Binding a Heliomicrobium carrier domain with an antibody Fv

A serine sits at the start of a helix in our target, a carrier domain-containing protein from Heliomicrobium, with an aspartate just before it and a row of valines beyond.

Target: MQVERDRIVALIMDVLADVVEDEALPEGFPPKTDWNEQIKIFGRDGLLDSVGLVTLIVDVEQQVEEQTGRSIVLADERAMSQKQSPFQTIGTLADYVMTLF

Starting antibody: VH: EVQLQESGPSLVKPSQTLSLTCSVTGDSASRLGWSWIRKFPGNKLEYMGYILYNGFAFYHPSLKSRISITRDTSKNQHYLQLSSVTTEDTATYYCANLSLSYWGEGTLVTVSA VL: DIVLTQSPATLSVTPGDSVSLSCRASQSIGKYLHWYQQKSHESPRLLIKYAKTLQSGIPSRFSGSGSGTDFTLSINSVETEDFGMYFCQQTDDWFATFGGGTKLEIK

A model of the two together, with the target as the first chain:
């Protein structure tokens, strides 16, 4: 089954929305209806702390497997040893996921 | 709903390896990972590292050359090893869940000749 | 590393007083500051998550405020069971760091 990047972007956006569902968004942060792939996840001005990011990662791995049948690992030494690299935005995370197919 | 308990020797000689076990009981939403923290004399807390749900361990850079965190999921245990200890490693060692909302009771480890 | 500086180091109060404990971060950490209480011979107990969210089972006399670099733990009408150490802790980075603590003493 082919996996398109836009589908991965949408998947990540849905999971992120669920992770922060019960939280007030930071002042000035776009409402969920305006989110796009430039939304910052982790790092400077990001929406999540380290624990929230691990929660997102687990849920994204699970949803990718459920929707595509592909098992991926996002929490590995390469990704986790770099602050902000693949986890900076929805878009950078989607790009990273696409490299694992 | 999670209970954590540290175990291991309370006295370790300099240059030896400090080895501790954390035993986890109860059901927990904190299955994301497990942490090791230590408290020095004088009340300074240091976050040492953590092991995630997938078995990958991550270590604070100040300890990276000497620390190992591993697990045995069949026993619900995770382990801390700290090599080449000195008297400066004397501390109370805690295990905790990743978010640090559940802590073990702590175990004092003294490094002395 | 993100450095958390707590002040004062020691605070002596009479039961019934209201107090504020300060934690300052070396860089902005948004809301990702947490408060712990540790009494003698006990493990730390989480009081406040995300600067302001009171944890289940923690008395309402405890409250948190602040964001960015400056954070405050407030205790309204201190009770005798409140004395002990108070630590702040951040999760904006991969590795948590802790403040040096404030000792709350009953006068």
């Amino acid at each position: 089954m082919q996996v398109e990047r836009d589908r991965i972007v949408a998947l990540i956006m849905d999971v992120l929305a669920d992770v922060v569902e019960d939280e007030a968004l930071p002042e000035g942060f776009p409402p969920k209806t305006d989110w796009n792939e430039q939304i910052k996840i982790f790092g400077r001005d990001g929406l999540l702390d380290s624990v929230g990011l691990v929660t997102l990662i687990v849920d994204v791995e699970q949803q990718v497997e459920e929707q595509t049948g592909r098992s991926i690992v996002l929490a590995d030494e390469r990704a986790m040893s770099q602050k902000q690299s693949p986890f900076q935005t929805i878009g950078t995370l989607a790009d990273y996921v696409m490299t694992l197919f | 709903e999670v209970q954590l308990q540290e175990s291991g020797p309370s006295l370790v000689k300099p240059s030896q390896t400090l080895s501790l076990t954390c035993s986890v009981t109860g059901d927990s939403a904190s299955r994301l990972g497990w942490s090791w923290i230590r408290k020095f004399p004088g009340n300074k807390l240091e976050y040492m590292g953590y092991i995630l749900y997938n078995g990958f361990a991550f270590y604070h850079p100040s300890l990276k050359s000497r620390i190992s965190i591993t697990r045995d999921t069949s026993k619900n245990q995770h382990y801390l090893q700290l090599s080449s200890v000195t008297t400066e490693d004397t501390a109370t060692y805690y295990c905790a869940n990743l978010s640090l909302s559940y802590w073990g009771e702590g175990t004092l480890v003294t490094v002395s000749a | 590393d993100i450095v958390l500086t707590q002040s004062p180091a020691t605070l002596s109060v009479t039961p019934g007083d209201s107090v504020s404990l300060s934690c300052r971060a070396s860089q902005s950490i948004g809301k990702y500051l947490h408060w712990y209480q540790q009494k003698s011979h006990e493990s730390p107990r989480l009081l406040i998550k995300y600067a302001k969210t009171l944890q289940s089972g923690i008395p309402s006399r405890f409250s948190g405020s602040g964001s960015g670099t400056d954070f405050t733990l407030s205790i309204n009408s201190v009770e005798t069971e409140d004395f002990g150490m108070y630590f702040c802790q951040q999760t904006d980075d991969w590795f948590a760091t802790f403040g040096g603590g404030t000792k709350l003493e009953i006068k």

Numbering runs sequentially along each chain. Antibody residues are marked heavy-chain or light-chain, and all others are the target's. Every structure and outcome here is a computational estimate, and none has been measured.

Problem. Light-chain Thr91, in CDR-L3, hydrogen-bonds to Asp49 and, through its backbone, to Ser50. What is the binding consequence of T91I?

Solution. Predicted binding falls sharply, so the starting design remains the incumbent. No reliable pose emerges, but isoleucine may be too nonpolar for this spot.

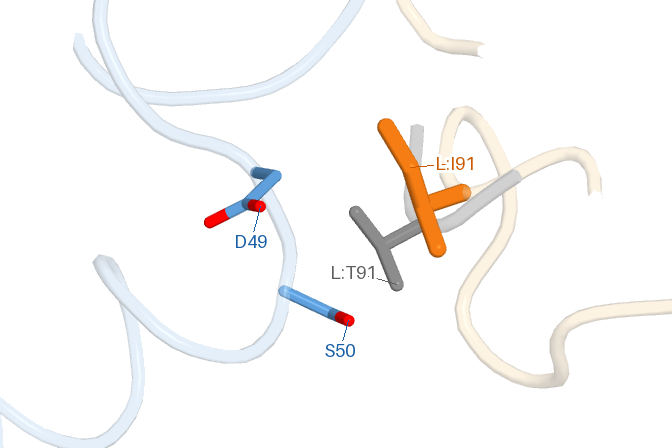
Light-chain T91I beside Asp49 and Ser50, with the old side chain gray, the new one orange and target residues blue. Throughout, dashed lines are the polar contacts of just the one model drawn; the discussion ignores those that don't recur across predictions.

Problem. In CDR-H2, heavy-chain Asn54 hydrogen-bonds to the Ala75 backbone, and heavy-chain Phe56 rests on Ala75 and Asp76. Is N54Y+F56L neutral?

Solution. No, it is predicted to be very detrimental. The modelled complex is too uncertain to explain why, and neither swap can be singled out.

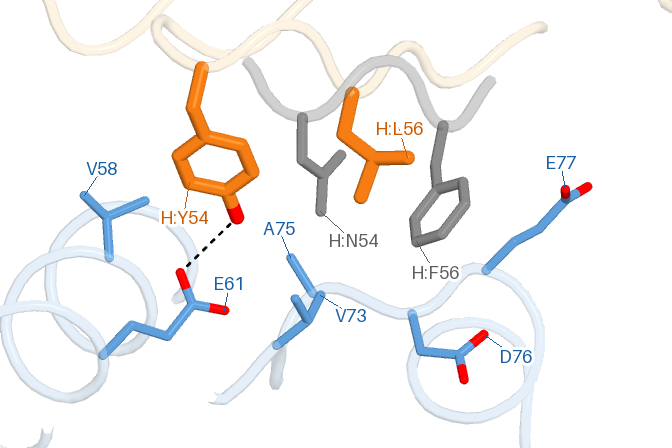
Heavy-chain N54Y+F56L with Val58, Glu61, Val73, Ala75, Asp76 and Glu77.

Problem. Heavy-chain Leu32, in CDR-H1, lies against Val54, Thr55 and Val58, while heavy-chain Asn54 holds the Ala75 backbone. Would you expect L32Y+N54F to help?

Solution. No, it should hinder engagement. The tyrosine keeps the leucine's partners, and the phenylalanine meets Ala75 and Met80. Losing the Ala75 hydrogen bond, along with one from light-chain Thr91 to Ser50, may outweigh that packing.

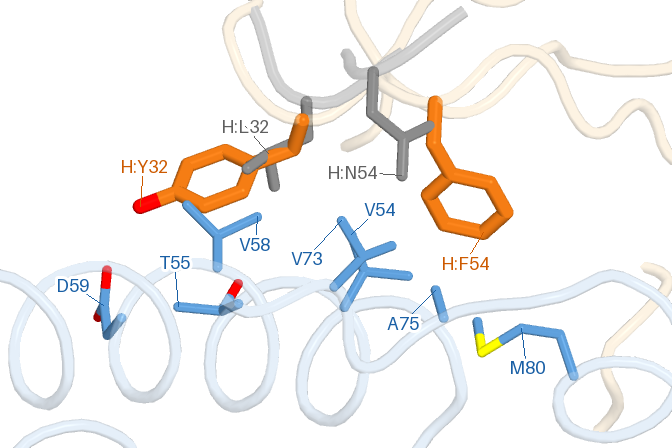
Heavy-chain L32Y+N54F with Val54, Thr55, Val58, Ala75 and Met80.

Problem. Heavy-chain Leu98, in CDR-H3, touches Val54. How does L98F alter recognition?

Solution. Predicted recognition improves, and this mutant becomes the incumbent. The ring spans Val51 and Val54, probably covering the hydrophobic helix face more fully. Nearby, heavy-chain Arg31 gains a salt bridge to Asp59 and light-chain Tyr50 a hydrogen bond to Asp49, although heavy-chain Leu32 leaves Val58.

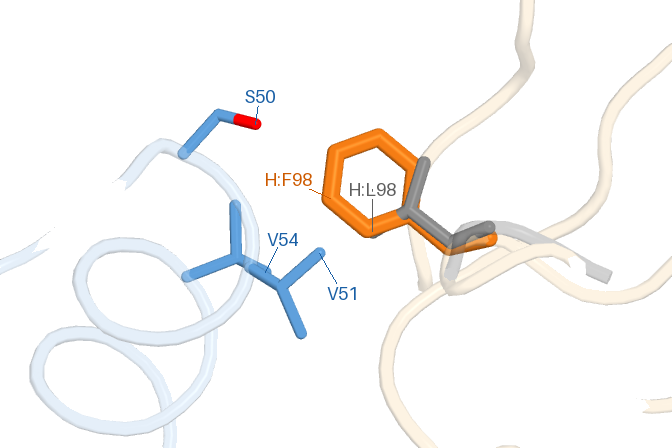
Heavy-chain L98F with Ser50, Val51 and Val54.

Problem. Heavy-chain Arg31, in CDR-H1, now pairs with Asp59. Does R31K disrupt association?

Solution. No, modelled association is about the same, and the incumbent stays. Lysine finds no lasting partner, suggesting that the salt bridge contributes little.

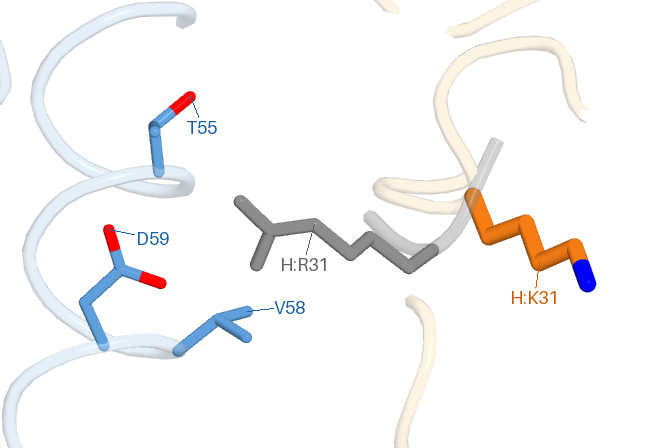
Heavy-chain R31K with Thr55, Val58 and Asp59.

Problem. Heavy-chain Phe58, in CDR-H2, leans on Met80. Light-chain Trp94, in CDR-L3, contacts Phe42, Ser50, Leu53, Val54 and Met80. How would you summarise the effect of F58L+W94I?

Solution. Predicted binding is essentially unaltered, and neither swap is kept. The leucine loses steady contact, and the isoleucine retains only Phe42 and Met80. New packing may compensate, as heavy-chain Tyr53 reaches Ile57 and heavy-chain Phe56 reaches Glu77 and Met80.

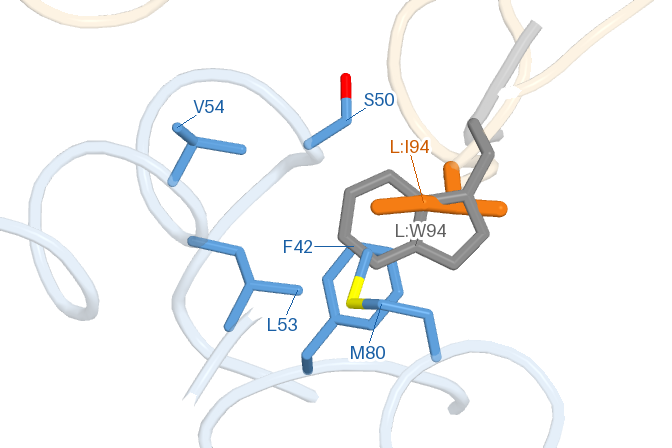
Light-chain W94I with Phe42, Ser50, Leu53, Val54 and Met80.

Problem. Heavy-chain Asn54 still bonds to the Ala75 backbone. Is N54K a neutral change?

Solution. Yes, it is roughly neutral in the prediction, so asparagine stays. Lysine forms a salt bridge with Glu61 and a hydrogen bond to the Ile72 backbone, apparently an even trade of polar contacts.

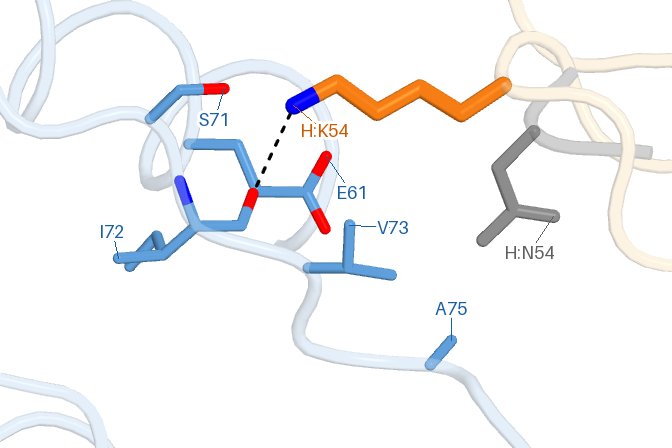
Heavy-chain N54K with Glu61, Ile72 and Ala75.

Problem. Heavy-chain Arg31 pairs with Asp59, and heavy-chain Phe56 lies against Asp76. Should R31H+F56L help the antibody engage?

Solution. No, computed engagement seems unaffected, and the incumbent stands. Histidine gives up the salt bridge while leucine keeps Asp76, so neither the arginine nor the phenyl ring appears essential.

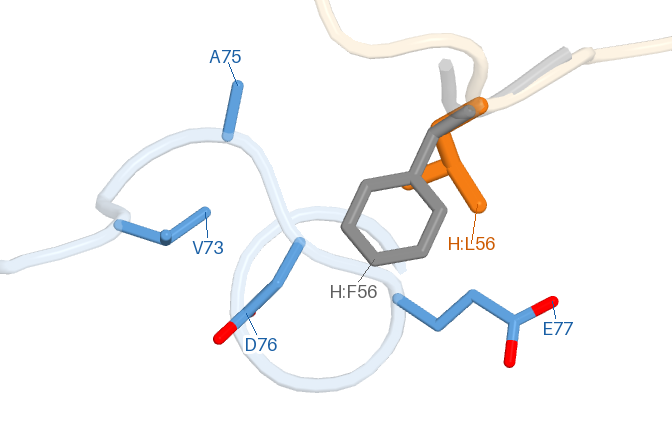
Heavy-chain F56L with Val73, Ala75, Asp76 and Glu77.

Problem. In CDR-L3, light-chain Asp92 grazes Phe42 and Asp49, and the backbone of light-chain Asp93 hydrogen-bonds to Ser50. What does D92A+D93S do to recognition?

Solution. Recognition is predicted to improve, giving a new incumbent. The contacts do not explain it: the alanine only brushes Phe42, the serine skims Phe42 and Ser50, and heavy-chain Arg31 loses its salt bridge. Perhaps removing negative charge near Asp49 eases repulsion.

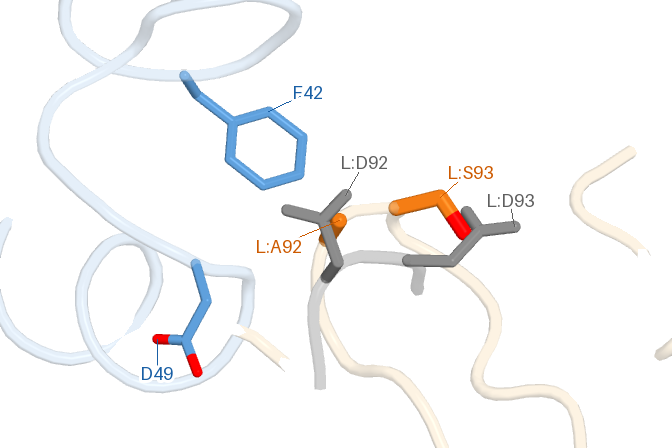
Light-chain D92A+D93S with Phe42 and Asp49.

Problem. Light-chain Tyr32, in CDR-L1, hydrogen-bonds to the Leu47 backbone and covers Leu48 and Asp49. Light-chain Thr91 bonds to Asp49 and Ser50. Does Y32F+T91H disrupt association?

Solution. No, predicted association is promoted, and both swaps join the incumbent. Phenylalanine keeps the packing without the Leu47 bond. Histidine lets go of Asp49, preserves the backbone bonds to Ser50, and adds a side-chain hydrogen bond and packing there. That closer fit may help, though the swaps' effects are not separated.

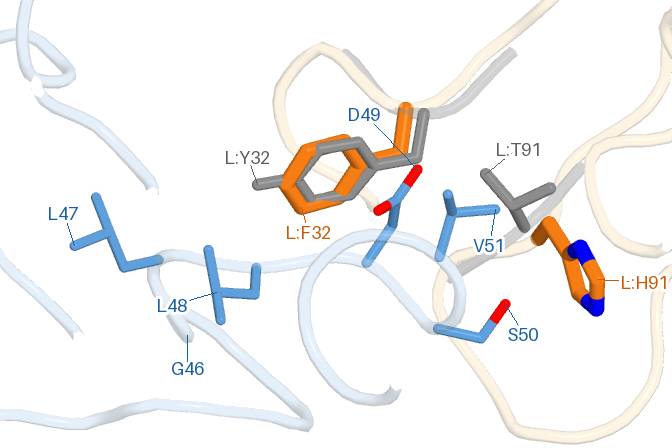
Light-chain Y32F+T91H with Leu47, Leu48, Asp49 and Ser50.

Problem. Light-chain Trp94 now nestles among Phe42, Leu53, Val54, Met80 and Phe87. What is the consequence of W94I alone?

Solution. Predicted binding is reduced. Isoleucine reaches only Phe42 and Met80, probably underfilling this hydrophobic patch. The same swap is tolerated alongside heavy-chain F58L in an earlier incumbent, so its cost seems to depend on context.

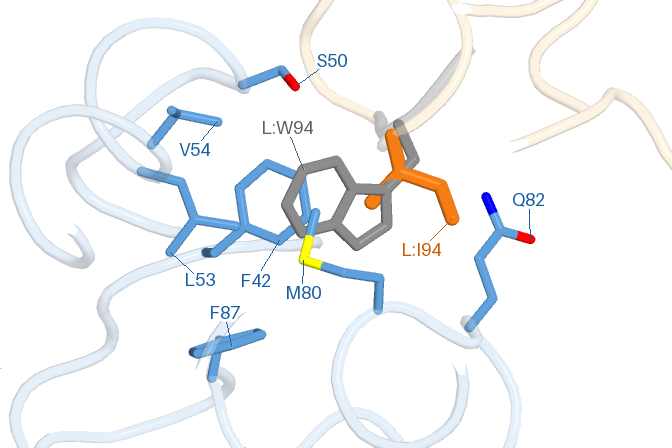
Light-chain W94I with Phe42, Leu53, Val54, Met80 and Phe87.

Problem. Heavy-chain Arg31 now has no stable partner, while light-chain Trp94 covers that hydrophobic patch. Is R31K+W94I neutral for binding?

Solution. No, it is computed to be detrimental. The lysine stays unengaged, the isoleucine holds only Phe42, and light-chain His91 loses some of its bonding to Ser50. Given the previous mutant, the missing tryptophan is the likely cause.

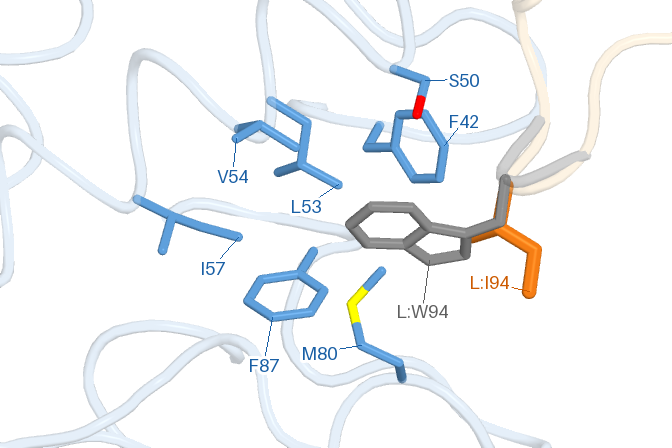
Light-chain W94I with Phe42, Ser50, Leu53, Met80 and Phe87.

Problem. Heavy-chain Ser99, in CDR-H3, touches Val51, and light-chain Trp94 occupies its patch. Would you expect S99R+W94I to aid engagement?

Solution. No, it is expected to hinder engagement severely. Arginine still meets Val51, isoleucine keeps just Phe42 and Met80, and light-chain His91 loses a backbone bond to Ser50. The drop exceeds that of W94I alone, hinting that a bulky cation suits Val51 poorly.

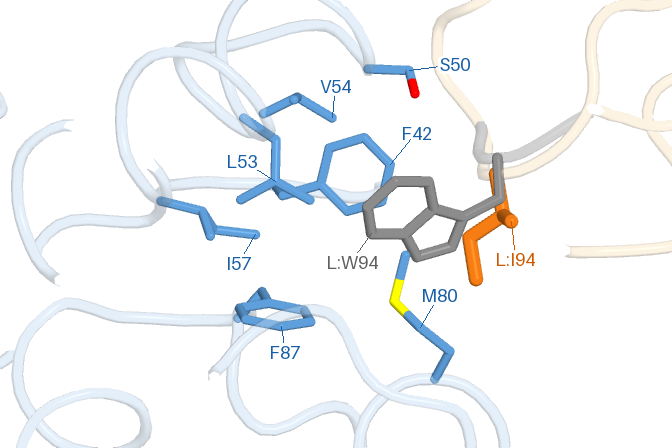
Light-chain W94I with Phe42, Ser50, Val54, Ile57 and Met80.

Problem. Heavy-chain Asn54 bonds to Ala75, and heavy-chain Phe58 rests on Asp76 and Met80. How does N54K+F58L change recognition?

Solution. Modelled recognition worsens. Lysine pairs with Glu61 but finds no backbone partner this time, and leucine scarcely reaches Met80. Each swap is tolerated in another setting, so loosening both holds on this stretch may be too much.

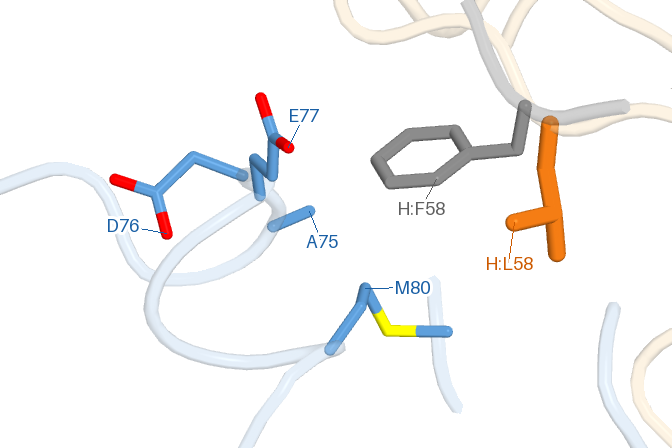
Heavy-chain F58L with Ala75, Asp76, Glu77 and Met80.

Problem. Heavy-chain Phe58 contacts Asp76 and Met80, and light-chain His91 grips Ser50. Does F58L+H91T disrupt association?

Solution. No, predicted association hardly moves, and the incumbent stays. Threonine recovers the Asp49 hydrogen bond and keeps the backbone bonds to Ser50. Leucine only grazes Met80, but heavy-chain Phe56 picks up Ala75 and Met80, plausibly covering for it.

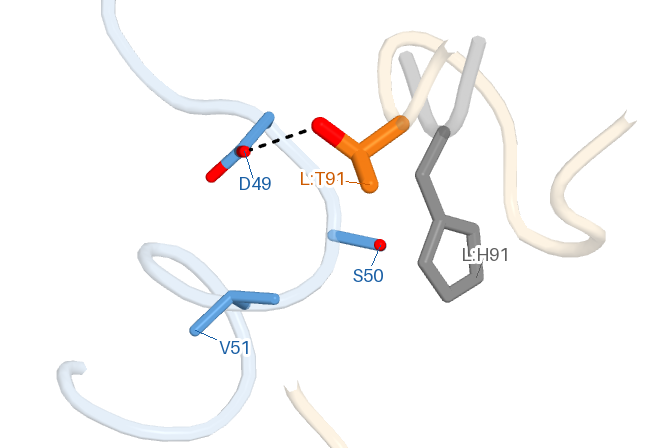
Light-chain H91T with Asp49, Ser50 and Val51.

Problem. Heavy-chain Arg31 lacks a steady contact, while light-chain Lys31, in CDR-L1, forms a salt bridge with Glu23. How would you sum up heavy-chain R31K + light-chain K31N?

Solution. Expected binding is about the same, and neither swap is kept. Neither new residue holds the target, so the Glu23 bridge looks dispensable.

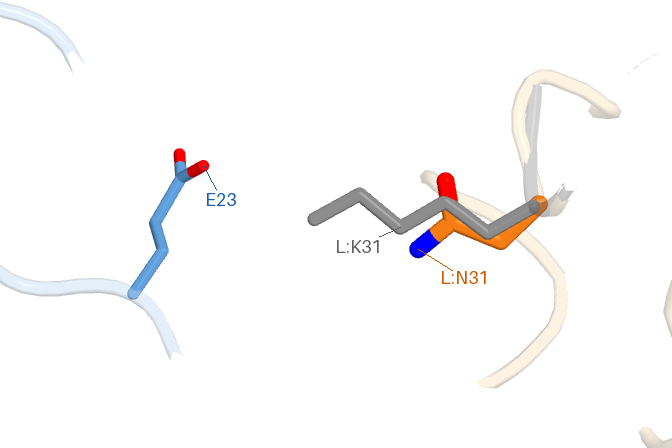
Light-chain K31N with Glu23.

The best design overall carries heavy-chain L98F and light-chain Y32F+T91H+D92A+D93S. It has a confidently modelled interface and is predicted to bind far better than the start.

Final antibody: VH: EVQLQESGPSLVKPSQTLSLTCSVTGDSASRLGWSWIRKFPGNKLEYMGYILYNGFAFYHPSLKSRISITRDTSKNQHYLQLSSVTTEDTATYYCANFSLSYWGEGTLVTVSA VL: DIVLTQSPATLSVTPGDSVSLSCRASQSIGKFLHWYQQKSHESPRLLIKYAKTLQSGIPSRFSGSGSGTDFTLSINSVETEDFGMYFCQQHASWFATFGGGTKLEIK

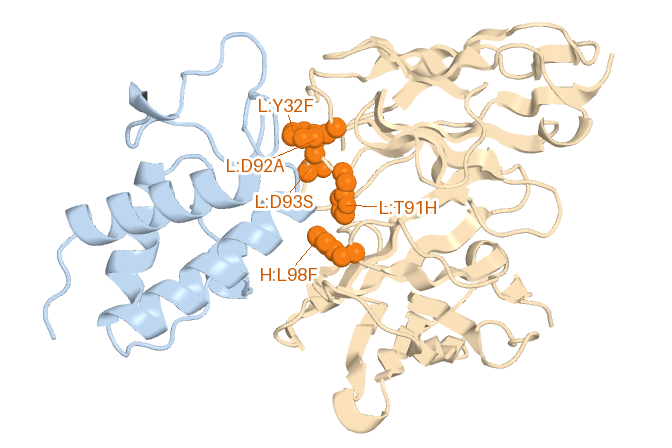
The final complex, with the target pale blue, the antibody pale orange and side chains that differ from the start as orange spheres.

What, then, does this target want? The predictions favor large aromatic side chains on its hydrophobic surface, with heavy-chain Phe98 over Val51 and Val54, and light-chain Trp94 among Phe42, Leu53, Val54, Met80 and Phe87. At Asp49 and Ser50 they favor a hydrogen-bonding residue, histidine or threonine, at light-chain position 91, supported by light-chain Phe32 and Tyr50 and by uncharged residues at light-chain positions 92 and 93. Heavy-chain position 54 seems best kept polar and bonded to the target's backbone, whereas the salt bridges to Glu23 and Asp59 appear optional.

The predictions argue against isoleucine at light-chain position 91 and, in the final interface, against shrinking light-chain Trp94. From paired swaps only, they also discourage aromatics at heavy-chain position 54, arginine at heavy-chain position 99, and giving up heavy-chain Asn54 and Phe58 together.